The surface to be bound here is mostly acidic. Glutamates and aspartates dominate it, and between them lie a few greasy or aromatic side chains and a glycine-containing turn. A binder therefore has to bring positive charge and hydrogen-bonding groups to the acids, yet still fit closely against the small nonpolar patches. The target is dihydrolipoamide acyltransferase from Gammaproteobacteria, and the binder is an antibody Fv, with a heavy chain (HC) and a light chain (LC). The structures and binding effects described here all come from computation; none was measured.

Target sequence: MAVSMQNGVLLEWYADNGSEVIEGQPLYSLEIEKTAVDVEAPATGILTCTGEEGETYPVGAVIGEITTS

Starting design: VH: QVQLQESGAELVRPGASVKLSCKASGYERTKALMNWVKQRPGQGLEWIGNIDPEDGETNYNQKFKDKATLTVDKSSNTAYIQLSSPTSEDSAVYYCTRQTRYRLYWGQGTTLTVSA VL: DIQLTQSPALMSASPGEKVTMTCSASSSVKYMYWYQQKPRSSPKPWIYLTLTRASGVPARFSGSGSGTSYSLTISSMEAEDAATYYCQQSDSITVTFGGGTKLELK

In silico complex, binder last:
Amino acid sequence: MAVSMQNGVLLEWYADNGSEVIEGQPLYSLEIEKTAVDVEAPATGILTCTGEEGETYPVGAVIGEITTS
Amino acid sequence: QVQLQESGAELVRPGASVKLSCKASGYERTKALMNWVKQRPGQGLEWIGNIDPEDGETNYNQKFKDKATLTVDKSSNTAYIQLSSPTSEDSAVYYCTRQTRYRLYWGQGTTLTVSA
Amino acid sequence: DIQLTQSPALMSASPGEKVTMTCSASSSVKYMYWYQQKPRSSPKPWIYLTLTRASGVPARFSGSGSGTSYSLTISSMEAEDAATYYCQQSDSITVTFGGGTKLELK
């Protein structure tokens, strides 16, 4: 399942690349218009991080993937 | 990714001035506190306190209020711990950690030995 | 102000045994964190956000719990799992560690 960005700066991943994440737990934070917001994991599975902390991404940019199975 | 580099191992006499450092490098947009954690040989982890690098505000474990003074140099992204009147009980590994809302990032630890 | 009490302080397990250790909080916390530490090494993140294994942590490890009661479970003990495990919380302004559970092989 793709992890898709809101328009803004990716501030911090709350889970390491390759770790298992649980649906509903904090997954990353982003900065939108100088406000930091937390985003929850949309699914349970193995996280692959492709987005880099500190980088700006447009709406819908894929910054990671959760592999379920 | 922020990385933490602590100062090197120190050997000091009782009562000598001791100030350990922890330099943060990398991306720093996330609000974070800097913590210090003590571990004596064969003992558990003890939280000493933290400091907000933006305004210098501190919180201390009551046990350490008269032992440790936490400061920060905002311009160099460096946090410090100063230990008053060091004794052999202060011989330990001192870890700095960067605390964000949901994560704690660890430095490599600094070994302090207070000789007799 | 949240105190964490780990039990047992010391335990042994043979290879293949299921291991469960606990961490009790003096007041409710939302997430529990676990660290593995071996002699002469710094603590390594092991479980974060109560349930999430850190990268490289074997699937035999799992975290569980909520509120004031949390556990770390090893489904089948292996020799390399002998270590001291610490729980940690930081929901409040302060960071609190449990006293540790030393897990020995055998």
């Amino acid at each position: 399942m793709a992890v898709s960005m809101q328009n803004g700066v990716l501030l911090e991943w709350y889970a390491d690349n390759g770790s298992e994440v649980i649906e509903g737990q904090p997954l990353y934070s982003l900065e939108i218009e100088k406000t930091a917001v937390d985003v929850e994991a949309p699914a349970t599975g193995i996280l692959t991080c492709t987005g880099e902390e500190g980088e700006t991404y447009p709406v819908g940019a894929v910054i990671g993937e959760i592999t379920t199975s | 990714q922020v990385q933490l580099q602590e100062s090197g191992a120190e050997l000091v006499r009782p009562g000598a001035s001791v100030k350990l450092s922890c330099k943060a490098s990398g991306y720093e947009r996330t609000k974070a506190l800097m913590n210090w954690v003590k571990q004596r040989p064969g003992q558990g982890l003890e939280w000493i306190g933290n400091i907000d690098p933006e305004d210098g505000e501190t919180n201390y474990n009551q046990k350490f209020k008269d032992k440790a003074t936490l400061t920060v140099d905002k311009s160099s992204n460096t946090a410090y711990i100063q230990l008053s009147s060091p004794t052999s009980e202060d011989s330990a590994v001192y870890y700095c950690t960067r605390q964000t809302r949901y994560r704690l990032y660890w430095g490599q630890g600094t070994t302090l030995t207070v000789s007799a | 102000d949240i105190q964490l009490t780990q039990s047992p302080a010391l335990m042994s397990a043979s290879p293949g045994e299921k291991v469960t250790m606990t961490c009790s909080a003096s007041s409710s916390v939302k997430y529990m964190y676990w660290y593995q530490q071996k002699p002469r090494s710094s603590p390594k993140p092991w479980i974060y956000l109560t349930l999430t294994r850190a990268s490289g942590v074997p699937a035999r490890f799992s975290g569980s719990g909520s509120g004031t009661s949390y556990s770390l479970t090893i489904s089948s003990m292996e020799a390399e799992d002998a270590a001291t495990y610490y729980c940690q919380q930081s929901d409040s302004i302060t960071v609190t560690f449990g006293g540790g559970t030393k897990l020995e092989l055998k």

Residues are numbered sequentially along each chain, not by an antibody scheme. In the starting model, the third heavy-chain loop, CDR-H3, met the target's acids directly: R101 formed a salt bridge with D38, R103 formed one with D16, and T100 and Y105 hydrogen-bonded to E12. The light chain covered the neighboring stretch from target N17 to P26, largely through CDR-L2. The starting design was the first working design, and each variant below was compared with the working design of its moment.

The first variant carried HC T100N, in CDR-H3, and its predicted binding was far weaker. T100 had hydrogen-bonded to target E12 and rested against it. N100 kept both contacts and also touched Y14, but neighbors suffered: R29 lost its salt bridge with E31, R103 its bond to the backbone of W13, and Y105 its bond to E12. Those losses probably outweighed what asparagine kept. The working design was unchanged.

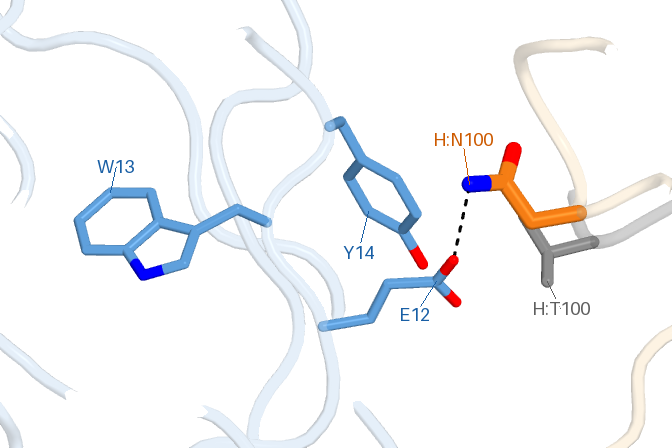
HC T100N beside target residues E12, W13 and Y14, with the old side chain gray, the new one orange and the target blue. Only one of the repeated predictions is pictured each time, with dashes for its possible hydrogen bonds; only those that persist from model to model count as bonds in the text.

Next came LC Y48T, at a framework position next to CDR-L2, and computed binding went up. Y48 had lain against target A15, whereas T48 made no lasting contact. Elsewhere, HC R29 now rested on V9 and L11, and LC S55 on D16. The smaller side chain may have let the surroundings settle closer, though the contacts do not prove it. Y48T joined the working design.

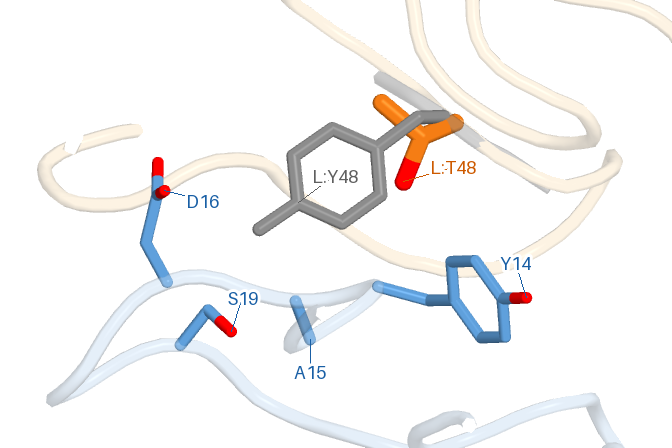
LC Y48T near target residues Y14, A15, D16 and S19.

A triple variant combined HC R29G, HC R103N and LC T52R, and its modelled interaction was far weaker. Before the edits, R29 in CDR-H1 touched V9 and L11 and paired with E31; R103 paired with D16, lay on Y14 and bonded to the backbone of W13; T52 in CDR-L2 hydrogen-bonded to Q25. The model could not place any of the three new residues reliably. Two positive charges had been removed from an acidic site, a likely handicap, but the shares of the three edits cannot be separated. The working design stayed as it was.

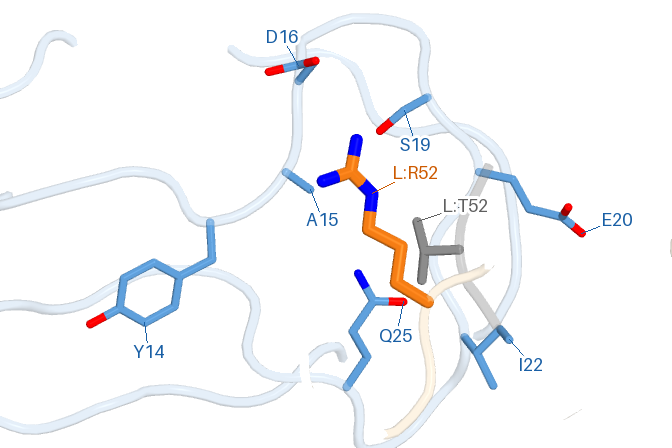
LC T52R near target residues Y14, A15, D16, S19, E20, I22 and Q25.

HC Y27I, in CDR-H1, left computed binding about where it was. Y27 had rested on target G54, and I27 held no lasting contact there. Evidently this one contact counted for little in the prediction. The edit was not carried forward.

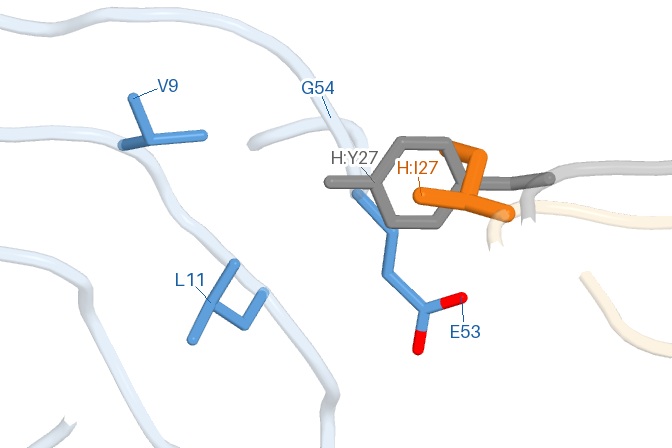
HC Y27I near target residues V9, L11, E53 and G54.

LC L51Y, in CDR-L2, also made no real difference to predicted binding. Leucine and tyrosine both lay against target I22, as either can, since each offers a nonpolar surface. Around them, T52 gained a hydrogen bond to the backbone of E20 while L49 lost its contact with Q25. Leucine was retained.

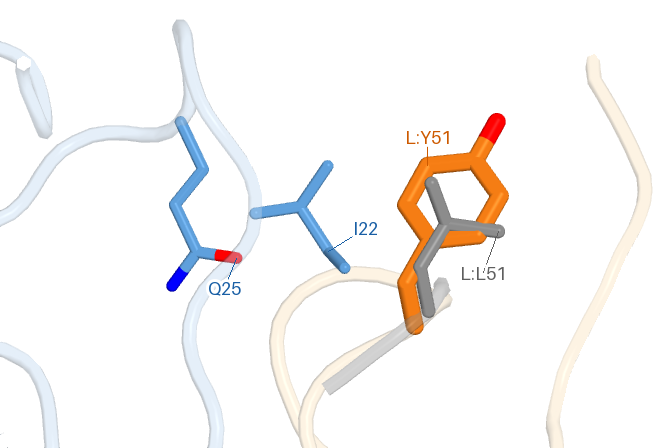
LC L51Y beside target residues I22 and Q25.

HC R103H returned to CDR-H3, and it was predicted to diminish binding severely. R103 had formed a salt bridge with D16, rested on Y14 and hydrogen-bonded to the backbone of W13. H103 merely brushed E12, and LC L49 let go of Q25 and P26. Histidine is shorter than arginine and usually carries little charge at neutral pH, so it was probably a poor partner for D16. R103 stayed.

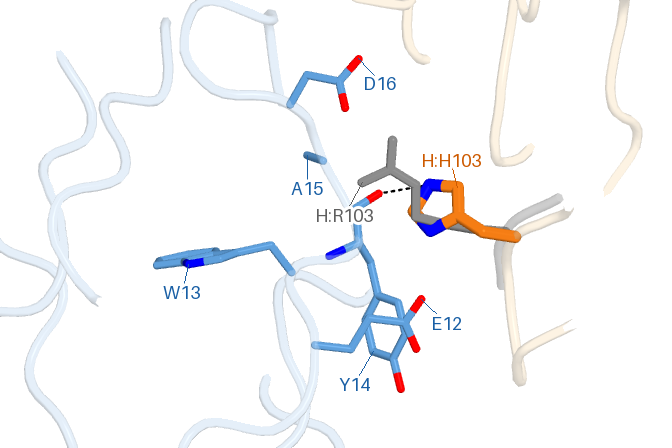
HC R103H near target residues E12, W13, Y14, A15 and D16.

Another triple variant brought together HC T30E, HC Y105V and LC T52V, and computed binding went down by a large margin. T30, in CDR-H1, had bonded to the backbone of L11; E30 touched L11 and E12 and bonded to S29, but set a negative charge close to the negative E12. Y105 had hydrogen-bonded to E12, and V105 made no steady contact. T52 had bonded to Q25, while V52 only packed against I22 and Q25. Repulsion at E12 is a plausible contributor, but the blame cannot be divided among the edits. None was kept.

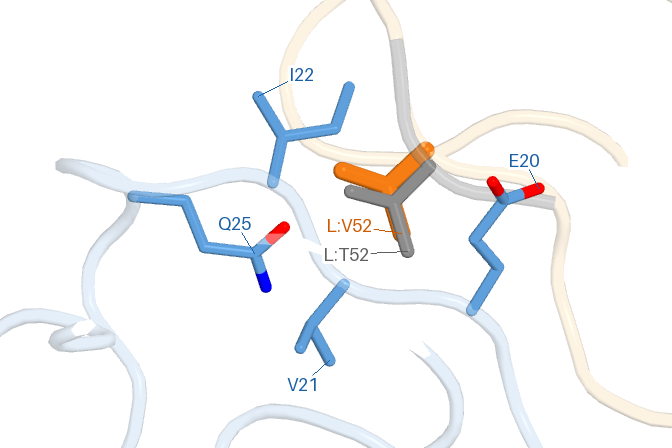
LC T52V near target residues E20, V21, I22 and Q25.

With LC T52S alone, predicted binding was stronger. T52 had made one hydrogen bond, to Q25; S52 kept it and added another to the backbone of E20. Next to it, R53 gained a backbone-to-backbone hydrogen bond with E20 and packed on that residue, and S55 bonded to the backbone of N17. Two lighter contacts were lost, R29 on V9 and S55 on D16. Serine keeps threonine's hydroxyl in a smaller side chain, which may have allowed the closer fit. S52 entered the working design.

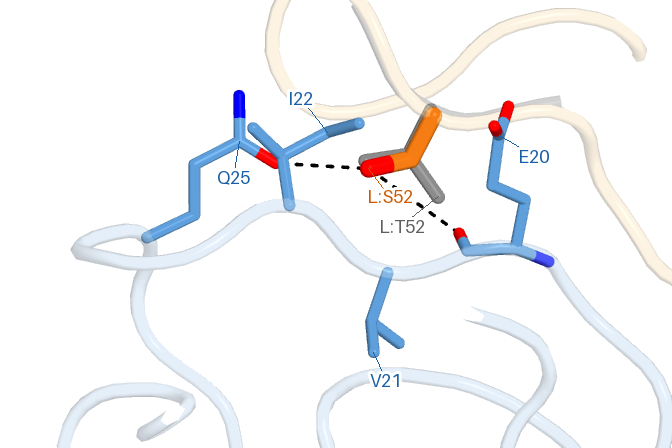
LC T52S near target residues E20, V21, I22 and Q25.

HC Y102W, in CDR-H3, was computed to be neither favorable nor unfavorable. Y102 had lain on target Y14 and P26; W102 did the same and added a hydrogen bond to D38. R29 also regained V9, and LC Y31 touched Q25. Both residues are aromatic, which fits the shared contacts, but why the extra ones brought no gain is not apparent. Tyrosine remained.

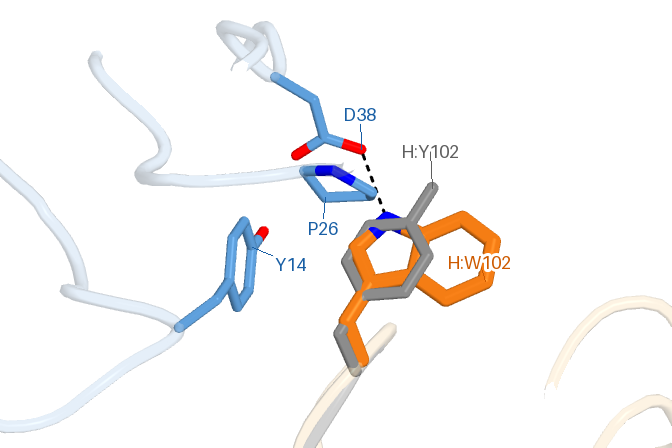
HC Y102W beside target residues Y14, P26 and D38.

LC S52F came next, and the modelled interaction got much weaker. S52 had hydrogen-bonded to Q25 and to the backbone of E20. F52 packed on I22 and Q25 instead, and although S55 gained D16, Y31 lost P26, L49 lost Q25 and R53 lost its backbone bond with E20. The large ring probably crowded the neighboring loop contacts. Serine stayed in the working design.

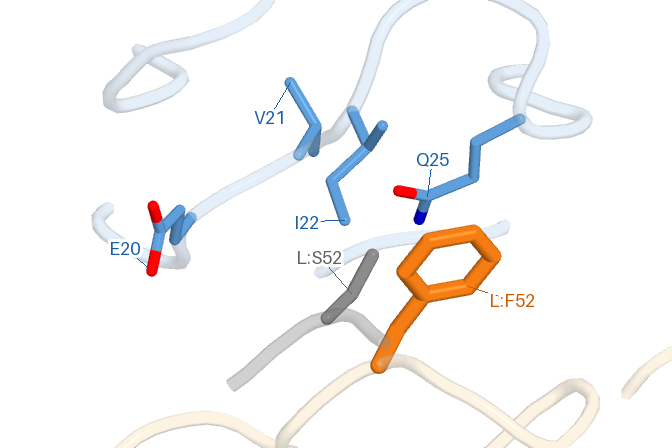
LC S52F near target residues E20, V21, I22 and Q25.

HC R101W, in CDR-H3, was computed to be strongly unfavorable. R101 had formed a salt bridge with target D38, whereas W101 had no steady contact, and T30 lost its bond to the backbone of L11. Tryptophan is large but uncharged, so it could not replace the charge pairing, the likeliest reason for the drop. R101 was retained.

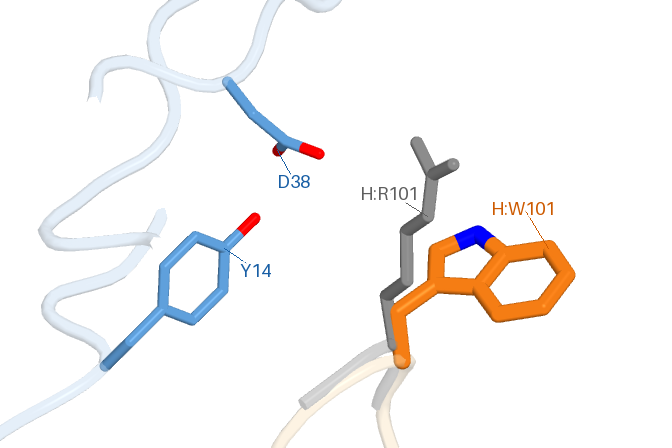
HC R101W beside target residues Y14 and D38.

A variant with HC T30R, HC Y105R and LC S52N was predicted to bind far more weakly. On paper it gained charge pairs: R30 with E12, and R105 with both E12 and E53. In exchange, T30's bond to the backbone of L11 and Y105's bond to E12 disappeared, and N52 kept the bond to Q25 but not the one to E20. The listed contacts do not explain so large a drop, nor show which edit caused it. The working design did not change.

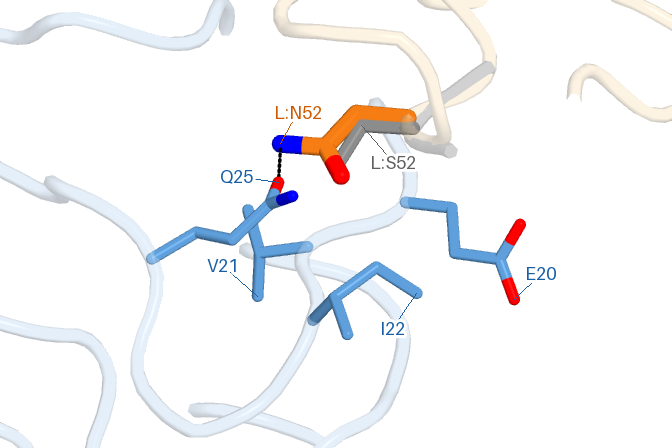
LC S52N near target residues E20, V21, I22 and Q25.

HC R29G, LC S52G and LC R53K were then made together, and computed binding went up. R29 had paired with E31, while G29 only grazed L11. S52's two hydrogen bonds gave way to slight contact between G52 and E20, I22 and Q25. K53 kept everything R53 had with E20: the salt bridge, the packing and the backbone bond. Meanwhile T30 exchanged its bond to the backbone of L11 for packing on L11 and a bond to E12, and Y105 packed on E12. Lysine, like arginine, is positive, which fits the preserved pairing; what the two glycines contributed remains unresolved. All three edits joined the working design.

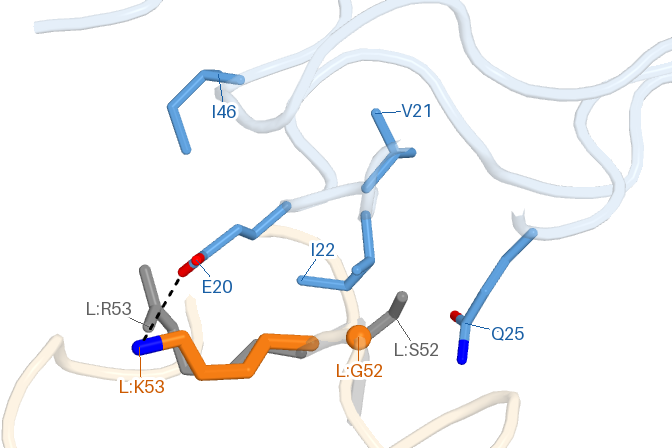
LC R53K and LC S52G near target residues E20, V21, I22, Q25 and I46.

HC R103I sent predicted binding sharply down. The arginine's salt bridge with D16, its packing on Y14 and its bond to the backbone of W13 had no replacement, since the model found no dependable position for I103. An uncharged, nonpolar side chain cannot pair with an aspartate, which probably accounts for much of the loss. R103 stayed again.

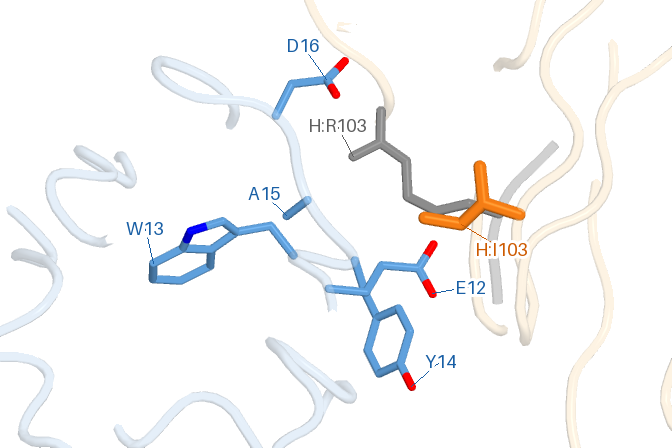
HC R103I near target residues E12, W13, Y14, A15 and D16.

HC R103L was likewise predicted to diminish binding greatly. The same three arginine contacts were at stake, and L103 could not be placed with confidence either. Leucine shares isoleucine's lack of charge, so the same inference applies. The working design kept its arginine.

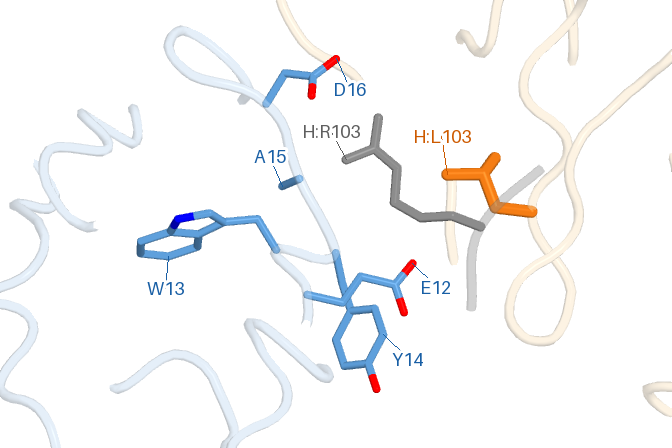
HC R103L, laid onto the earlier design's pose, near target residues E12, W13, Y14, A15 and D16.

A further triple variant held HC T30V, LC L51Y and LC G52T, and its modelled interaction was far weaker. V30 still packed on L11 and E12 but lost T30's hydrogen bond to E12. Y51 stayed on I22, and T52 gained bonds to Q25 and the backbone of E20. Farther away, HC Q1 lost its bond to D16, HC Y27 its contact with E53, and LC L49 its contact with Q25. Valine cannot make threonine's side-chain hydrogen bond, a possible factor, but the edits were not separated. None was adopted.

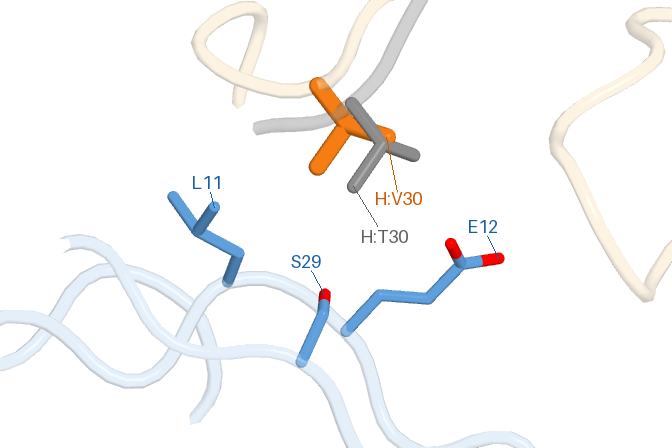
HC T30V near target residues L11, E12 and S29.

LC S55T, in CDR-L2, left predicted binding essentially level. S55 had bonded to the backbone of N17 and packed on G18. T55 did both and also bonded to the backbone of S19. Both residues carry a hydroxyl, which fits the retained contacts. Serine remained.

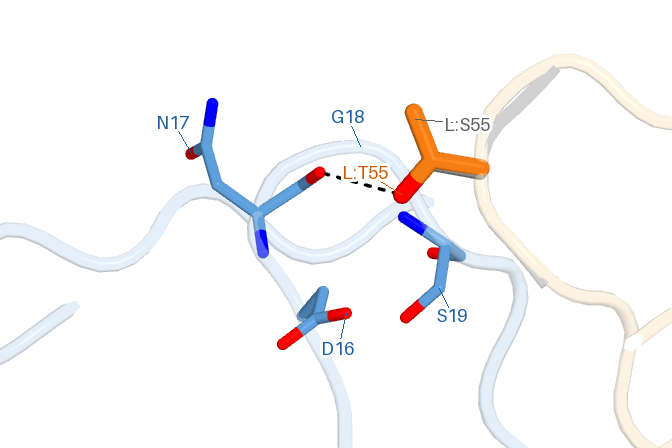
LC S55T near target residues D16, N17, G18 and S19.

The overall best was therefore the design carrying HC R29G, LC Y48T, LC T52G and LC R53K, predicted to bind far more strongly than the starting design.

Final design: VH: QVQLQESGAELVRPGASVKLSCKASGYEGTKALMNWVKQRPGQGLEWIGNIDPEDGETNYNQKFKDKATLTVDKSSNTAYIQLSSPTSEDSAVYYCTRQTRYRLYWGQGTTLTVSA VL: DIQLTQSPALMSASPGEKVTMTCSASSSVKYMYWYQQKPRSSPKPWITLTLGKASGVPARFSGSGSGTSYSLTISSMEAEDAATYYCQQSDSITVTFGGGTKLELK

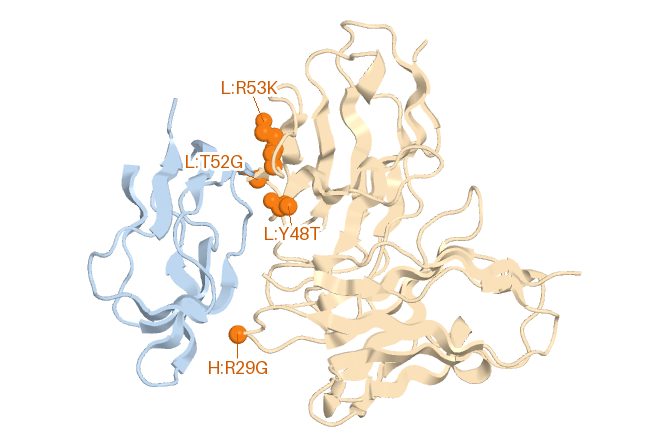
The whole final complex, with the target pale blue, the binder pale orange and the side chains that differ from the start shown as orange spheres.

What the predictions favor for this target is, first, positive charge in CDR-H3. HC R103, facing D16, Y14 and W13, was the most thoroughly tested position: histidine, isoleucine and leucine each failed badly alone, and asparagine did so in company. HC R101, opposite D38, also looked essential, though only tryptophan was tried. HC 100 favored threonine over asparagine beside E12, and HC 102 accepted either tyrosine or tryptophan against Y14 and P26.

In CDR-L2, position 52 favored a small residue. Serine improved on threonine and phenylalanine was harmful; glycine did well only as part of a group. Position 53 suits a positive side chain facing E20, with lysine able to keep arginine's contacts. Position 51 wants a nonpolar surface for I22, and 55 a small hydroxyl residue near N17. At framework position 48, threonine was preferred to tyrosine.

Some positions remain open. HC 27 tolerated isoleucine, and HC R29 was dispensable in one successful combination. Changes at HC 30 and 105 appeared only in groups that did poorly, so keeping threonine and tyrosine near E12 is the cautious choice. The things to avoid are uncharged replacements for the two CDR-H3 arginines and bulk at LC 52. A negative charge near E12 is also best avoided, on chemical grounds more than on isolated evidence. New salt bridges alone are no guarantee of stronger predicted binding.